# Fitting a minibinder to an M23 peptidase

A surface that mixes nonpolar side chains with charged ones poses two problems at once. A binder must cover the nonpolar parts closely, and it must offer new partners to the polar groups it strips of water. The target here, a peptidase M23 from Microbacteriaceae, presents such a surface to a 66-residue minibinder.

Target sequence: MMSASLRSFAVLAALLLAAPEPLADLGWVWPVEHVQVVRPYEAPAHAYGPGHRGLDLSSGEVVRSPADGHVAFAGEVAGRPVVTIDHGGGLVTTLEPVASDLAVGDAVARGAPVGRLTAGGHTAPRTLHFGVRLDGEYVNPLRLLGGVPRAVLLPCC

Starting binder: QKFDPKNPDQVEFVLQSDSREEYLFNLVKSPEGKKLFLVIIKMASKFAPEEVIKELKKFYKENVAQ

Predicted structure:
């Protein structure tokens, strides 16, 4: 009779090795060139309550995808241009106000341009709202990017 | 592409947005936007909590029907 402990170890080891990869290890990059968080994430008490469902970033004109994915939406919502990107695994990025010529279904590569930040009226300096949903729920984008703005740019290649 | 208030995911996006009030104020500035707002309320009634629906109806009454 074969030892159950050898089979149990192999199954347990496979399950541990197959455990979900931490979000910070997915290789996401910042959607802006020079990272400066002007307003941090603030979890709402409930899905429809007040809070801040992403990061507000100081941004130049070009906005980039934080990861590989496909455009889920690119257009205007009540006059405000919005881009969303489906990265798979339940992860969706929202970037606003961003005007884009991309169409729904277009593939985008990590770090590739997805559109341009549009001007606000008489308001403060240019700011990109960068939101991330996981399985339909907004999460702090720092869970994917970590606290180190340029860590992804120092890979061993 | 064009916002579709008959798409529940797009309505959910608006209802959960930090820009929700801005979206709603922009809608009620035109007759077309007022019609879209009513469609949004109808769609939201299928999935959003009652307190959110009451908030939307109050907003509509105060900014459109008055």
């Amino acid at each position: 009779m074969m030892s159950a402990s050898l089979r149990s170890f192999a199954v347990l080891a496979a399950l541990l090795l197959a455990a979900p990869e931490p979000l910070a290890d997915l290789g996401w990059v910042w959607p802006v060139e020079h990272v400066q968080v002007v307003r941090p994430y603030e979890a709402p008490a409930h899905a429809y309550g007040p809070g801040h469902r992403g990061l507000d970033l100081s941004s130049g004109e070009v906005v980039r995808s934080p990861a590989d994915g496909h455009v889920a939406f690119a257009g205007e919502v009540a006059g405000r241009p919005v881009v969303t990107i489906d990265h798979g695994g339940g992860l969706v990025t929202t970037l606003e106000p961003v005007a884009s010529d991309l169409a729904v279904g277009d593939a985008v590569a990590r770090g590739a341009p997805v559109g341009r930040l549009t001007a606000g009226g008489h308001t403060a300096p240019r700011t990109l709202h960068f939101g991330v949903r996981l399985d339909g729920e907004y999460v702090n984008p720092l869970r994917l990017l970590g606290g180190v703005p340029r860590a992804v740019l120092l890979p061993c290649c | 592409q064009k916002f579709d208030p008959k798409n529940p995911d797009q309505v959910e996006f608006v209802l959960q947005s930090d820009s929700r009030e801005e979206y709603l104020f922009n809608l009620v500035k035109s007759p077309e936007g007022k019609k879209l707002f009513l469609v949004i309320i109808k769609m939201a009634s299928k999935f959003a909590p009652e307190e959110v629906i009451k908030e939307l109806k109050k907003f509509y009454k105060e900014n459109v029907a008055q």

All structures and outcomes here are in silico predictions, with no binding measured.

In the starting model, the binder's N-terminal loop and first helix cover a nonpolar stretch of target strands that includes F73 and V77. The binder's next loop and second helix face the charged target residues R53, R80 and E96, while several binder side chains gather around Y48 in a target loop. Every edit is to the binder, and each variant is made from, and compared with, the best design so far.

## Q16M + V39E

This variant scores below the starting design. Methionine at loop position 16 keeps the backbone hydrogen bond to target R53 and the contact with target Y48, but trades target A47 for Y138. Position 39, in the third helix, makes no lasting target contact with either side chain. Removing a polar amide or adding a distant charge could each be responsible.

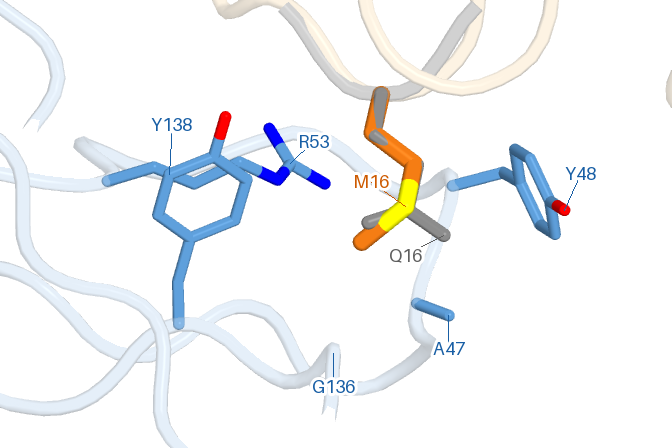
Q16M near target A47, Y48, R53 and Y138, with the old side chain in gray, the new one in orange and target residues in blue. Each close-up shows one of several predicted models, with close polar atoms joined by dashes; the discussion ignores those that don't recur across predictions.

## V14I + N26Y

The pair scores level with the starting design and is not kept. In the first helix, isoleucine rests against target V77, which valine only grazes. In the second, tyrosine lies across target A78 and G79 but gives up asparagine's hydrogen bond to the A78 backbone. The gain and loss may cancel, or both may be unimportant.

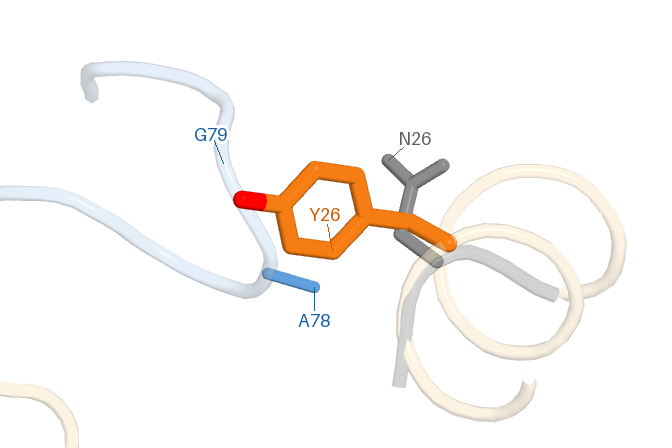
N26Y beside target A78 and G79.

## Q1R + R20M

Together these edits score far below the starting design. Binder Q1 lies against target F73 and V104 and hydrogen-bonds to A74. Arginine abandons those partners for the backbone of target E76, S100 and L102. Methionine at position 20 cannot replace arginine's hydrogen bond to the target Y48 backbone and has no stable contact. Two attachment points change, so neither can take the blame alone.

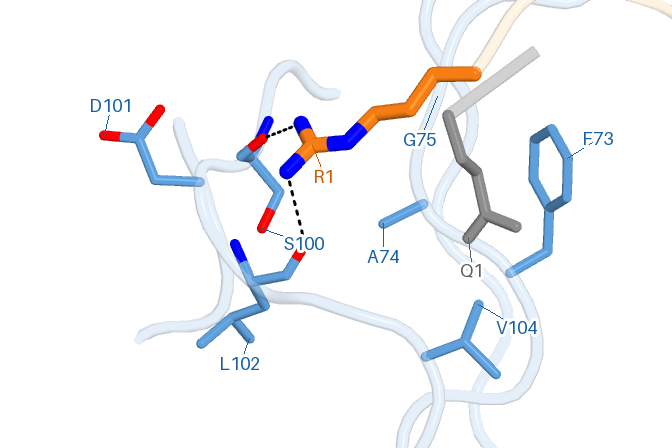
Q1R among target F73, A74, S100, L102 and V104.

## Q1E + A48L

This variant also falls far below the starting design. Glutamate retains the backbone pairing with target A74 but loses the contacts with F73 and V104, perhaps because a charge favors water over nonpolar neighbors. Leucine at binder loop position 48 makes fuller contact with target Y48, while binder Y23 loses touch with target A78.

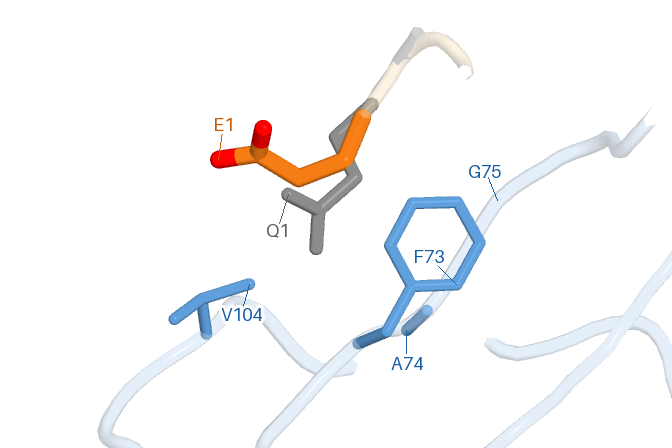
Q1E near target F73, A74 and V104.

## R20K + E55K

The result scores far below the starting design, and the model cannot place the binder reliably. Lysine preserves the charge at position 20 but lacks the guanidinium group with which arginine can reach the target Y48 backbone. E55K reverses a charge in the fourth helix, at a position with no lasting target contact. Without a dependable structure, the cause stays open.

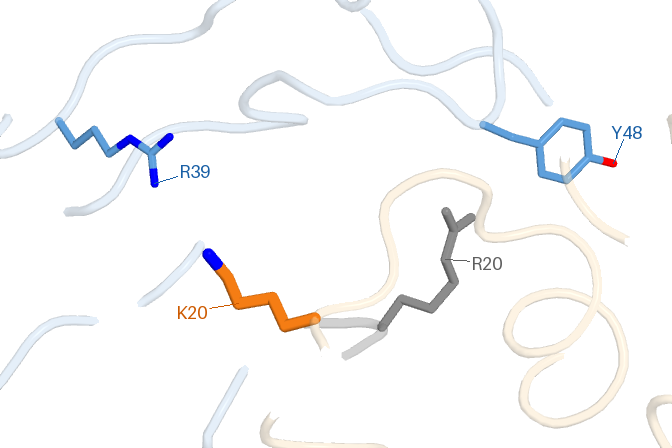
R20K near target R39 and Y48, with the variant laid onto the earlier design's pose.

## Y23K + V52L

This pair scores far below the starting design, again with no trustworthy placement. Binder Y23, in the second helix, lies against target V77, A78 and R80 and hydrogen-bonds to E96. Binder V52, in the fourth, touches target Y48. One edit removes a ring and the other enlarges a side chain at the interface, and their effects cannot be separated.

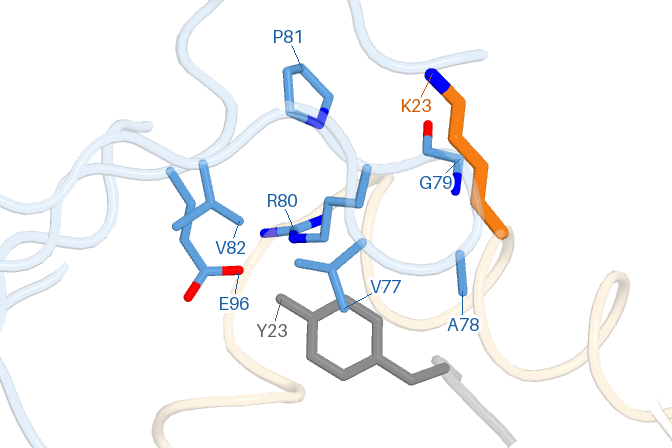
Y23K near target V77, A78, R80 and E96, with the variant laid onto the earlier design's pose.

## E12V + S19D

The variant scores far below the starting design. Binder E12, in the first helix, both touches and hydrogen-bonds to target Y48. Valine cannot make that bond, and the binder settles differently, with V12 against target V104. In this arrangement D19 has no regular partner, whereas serine brushed target R80. Losing the Y48 bond is a plausible cause of the shift.

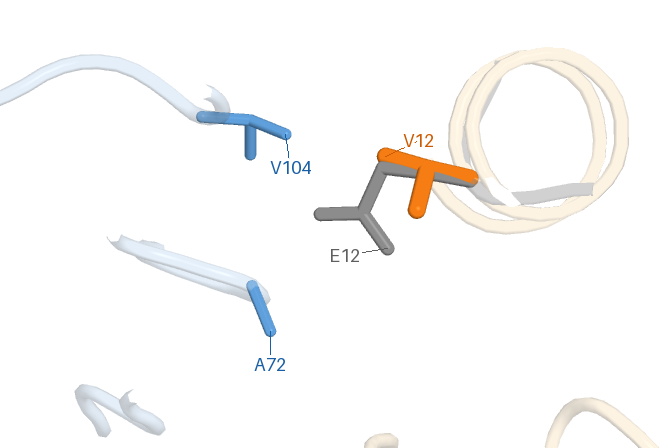
E12V near target A72 and V104, with the old binder laid onto the new pose.

## D18Y

This single edit scores far below the starting design. From the loop between the first two helices, aspartate nestles against target H52 and R53, forming a salt bridge with R53 and a hydrogen bond to its backbone. Tyrosine is bulky and uncharged, and with it no reliable complex emerges. The small carboxylate appears to be an anchor.

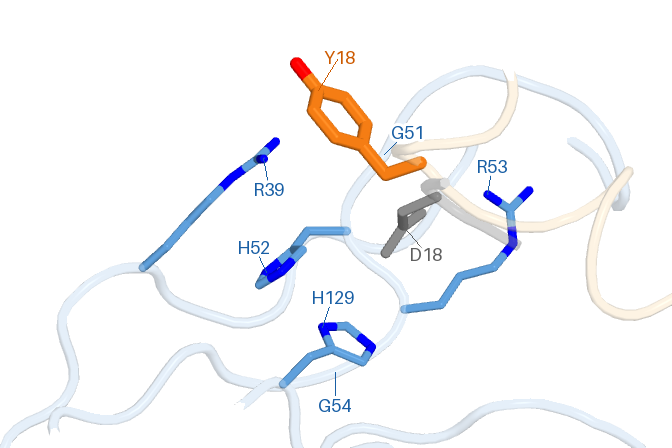
D18Y among target G51, H52, R53 and H129.

## F13L

F13L scores above the starting design and becomes the best design so far. Phenylalanine in the first helix contacts target V77, V82 and T94, whereas leucine contacts T84. Elsewhere, binder Q16 gains target Y138, and binder N26 loses its hydrogen bond to A78. The contacts alone do not explain the improvement, although a smaller nonpolar side chain may let the helix sit more comfortably.

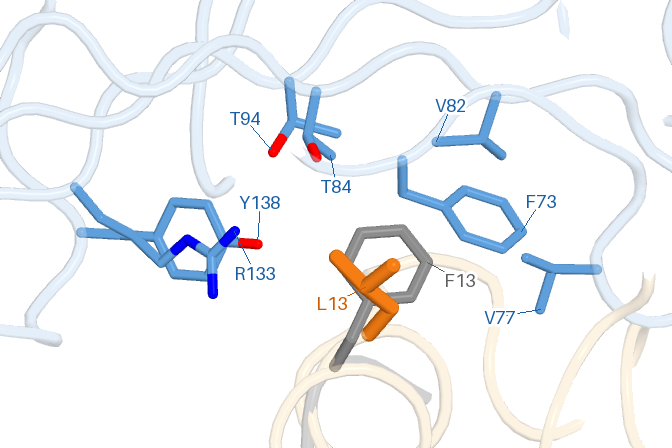
F13L among target V77, V82, T84 and T94.

## R20K

On its own, R20K scores below the best design so far, which now carries L13. Lysine only skims target Y48 and loses the backbone hydrogen bond, although binder S19 gains a bond to target H122. Since the charge is unchanged, arginine's reach and hydrogen-bonding geometry probably matter.

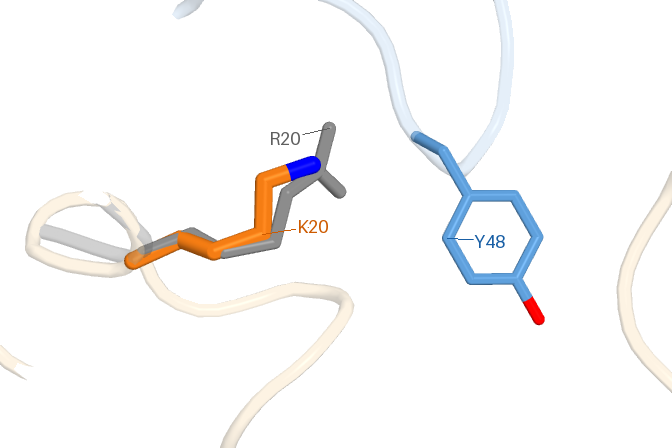
R20K beside target Y48.

## Q10Y + L15F

These edits score far below the best design so far and leave the binder's placement uncertain. Both lie in the first helix, where Q10 meets target F73 and L15 meets target Y48. Aromatic rings can stack favorably, but they need room, and either new ring may crowd the interface.

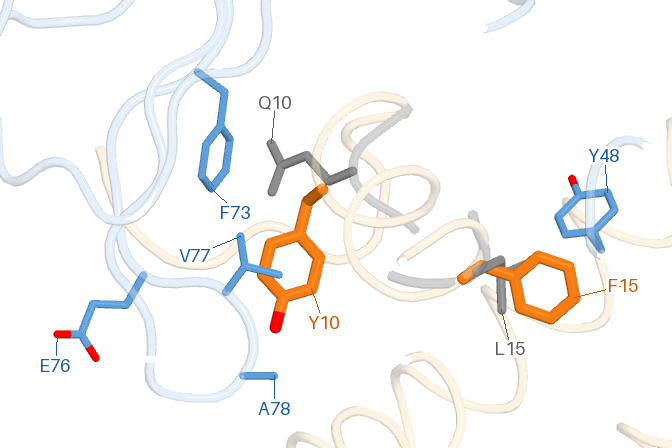
Q10Y + L15F with target Y48, F73 and V77.

## Q1A + Q16F

Here too the variant scores far below the best design so far, with no dependable complex. Alanine removes most of the side chain that covers target F73 and V104. Phenylalanine puts a rigid ring where glutamine fits among target A47, Y48 and Y138. Lost coverage, crowding or both could explain the drop.

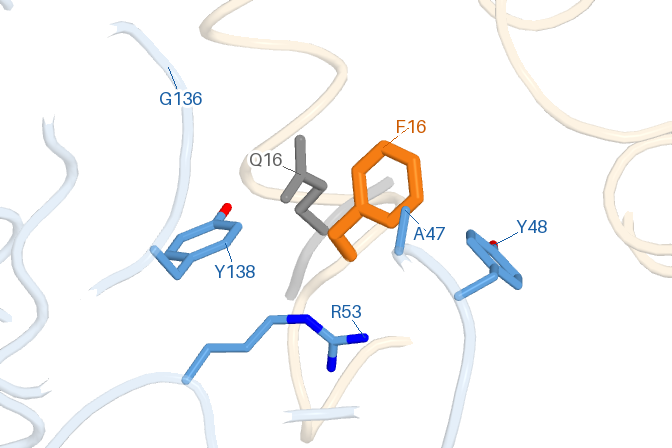
Q16F near target A47, Y48, R53 and Y138.

## Q10L

Leucine at position 10 scores below the best design so far. It touches target F73 just as glutamine does, and binder Q1 adds a contact with target A74. These contacts do not account for the decline, but an aromatic neighbor evidently does not guarantee a preference for a nonpolar side chain.

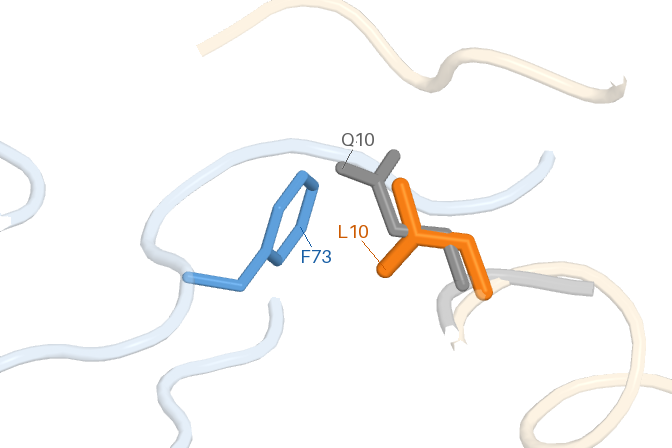
Q10L beside target F73.

## F3I + Q10E

The combination scores below the best design so far. Isoleucine in the N-terminal loop keeps target V77 and adds F73, which binder E10 and L13 also touch. However, the backbone pairing of binder Q1 moves from target A74 to E76. That slip, or the new charge beside an aromatic ring, may outweigh the added contact.

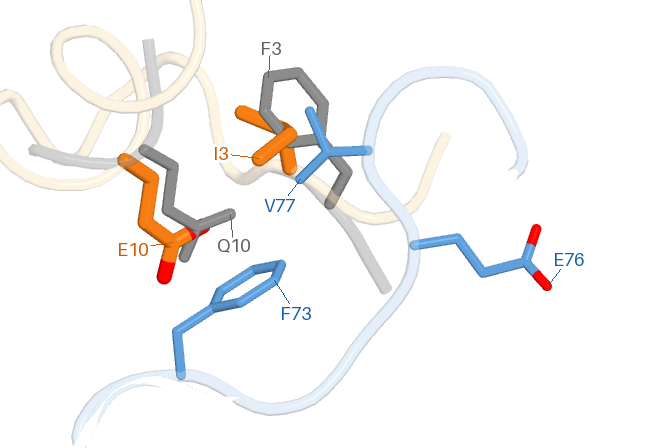
F3I + Q10E with target F73, E76 and V77.

## E12K + D18P

This variant lands far below the best design so far. Lysine loses glutamate's hydrogen bond to target Y48 and scarcely reaches the ring. Proline touches target H129 but gives up every interaction with H52 and R53, and binder Q16 loses its hold on target A47 and R53. The pattern fits the earlier losses at positions 12 and 18, suggesting that these carboxylates organize the interface.

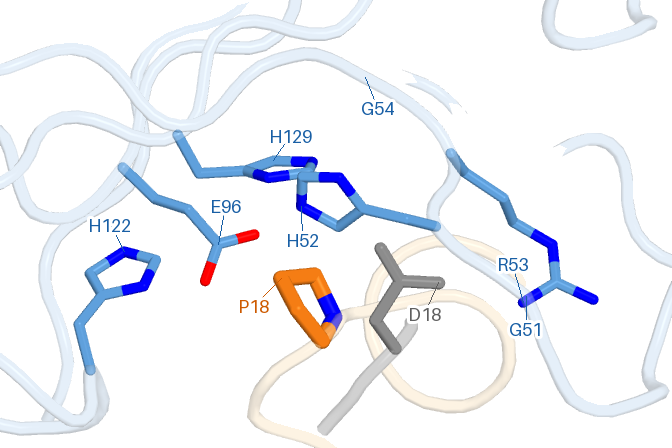
D18P near target H52, R53 and H129.

## V14I + S19D

This pair scores above the best design so far, and both edits are carried forward alongside F13L. Isoleucine again fills out the contact with target V77. Aspartate at loop position 19 forms a salt bridge with target R80 and rests against H122. That bridge is an attractive explanation, though neither edit is tested alone. The earlier S19D variant lacked E12 and sat differently, so the benefit may depend on how the binder is held.

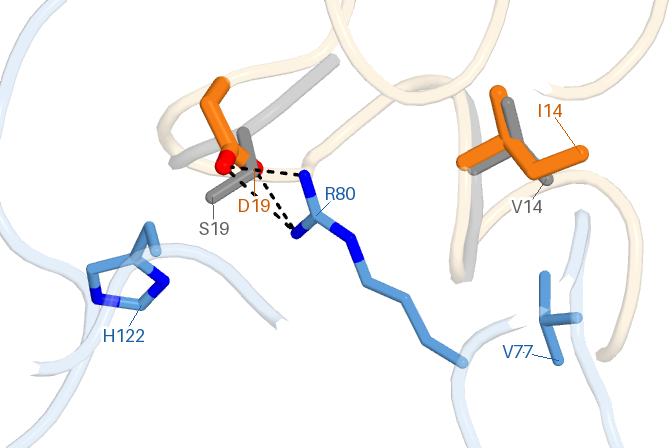
V14I + S19D with target V77, R80 and H122.

## Y23K + K58D

The variant scores above the best design so far, and both edits are kept. Lysine retains contact with target A78 and replaces tyrosine's hydrogen bond to target E96 with a salt bridge. Binder L13 now also reaches target F73 and V77, while position 58, in the fourth helix, still makes no lasting contact.

Two like-charge pairs appear: binder K23 near target R80, and binder D19 near target E96. Each of these binder residues also has an oppositely charged partner, which may offset the repulsion. The earlier drop with Y23K could reflect V52L or the absence of D19, and K58D may contribute here.

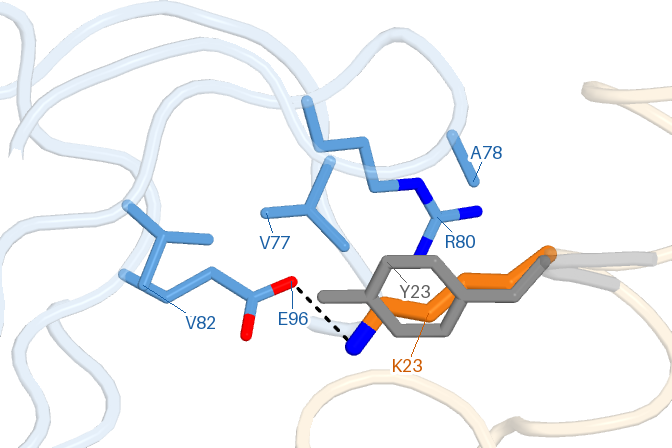
Y23K among target V77, A78, R80 and E96.

## L13R

Arginine at position 13 scores far below the best design so far. Leucine sits against target F73, V77 and T84, a largely nonpolar setting where burying a charge should be costly. The binder adopts a different orientation, in which arginine merely grazes target V104.

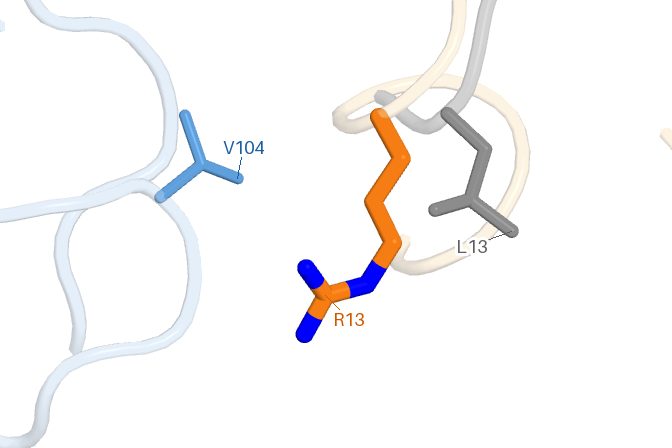
L13R near target V104, with the old binder laid onto the new pose.

## S17Q

S17Q scores below the best design so far. Serine in this loop only brushes target R53. Glutamine hydrogen-bonds to target Y138, and binder D19 gains a bond to target H122, but binder Q16 loses its backbone bond to target R53. The longer side chain may pull the loop out of a more favorable position.

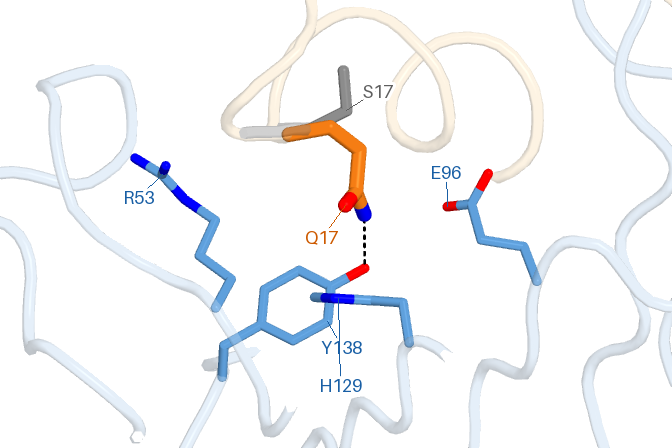
S17Q near target R53, H129 and Y138.

## What the target asks of a binder

The best design overall carries F13L, V14I, S19D, Y23K and K58D. It scores far above the start, and its interface is predicted with confidence.

Final binder: QKFDPKNPDQVELILQSDDREEKLFNLVKSPEGKKLFLVIIKMASKFAPEEVIKELKDFYKENVAQ

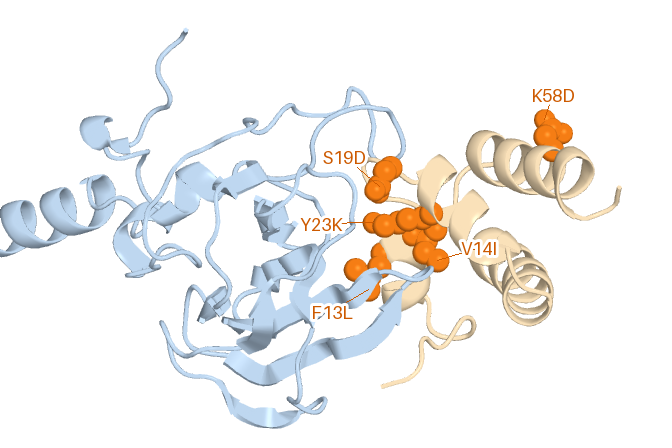
The whole final complex, with the target in pale blue, the binder in pale orange and the side chains that differ from the start as orange spheres.

Over target F73, V77 and T84, the predictions favor nonpolar side chains of moderate size. Leucine does better than phenylalanine or arginine at binder position 13, and isoleucine fits at 14. At the edge of this patch, they favor keeping Q1, F3 and Q10, though only the preference at position 10 rests on a single edit.

Around target Y48 and R53, the predictions favor specific hydrogen-bonding groups: aspartate at binder position 18, arginine at 20 and, on evidence from paired edits, glutamate at 12. A small S17 goes with an intact backbone bond from binder Q16, while binder L15, P49 and V52 complete the cover of target Y48. Facing target R80 and E96, the favored arrangement is complementary charge, with binder D19 and E22 paired to R80 and binder K23 paired to E96.

The changes to avoid, by these predictions, are a charge at position 13, bulky rings in the loop that meets target R53, and new contacts gained at the expense of the polar interactions with target Y48 and R53.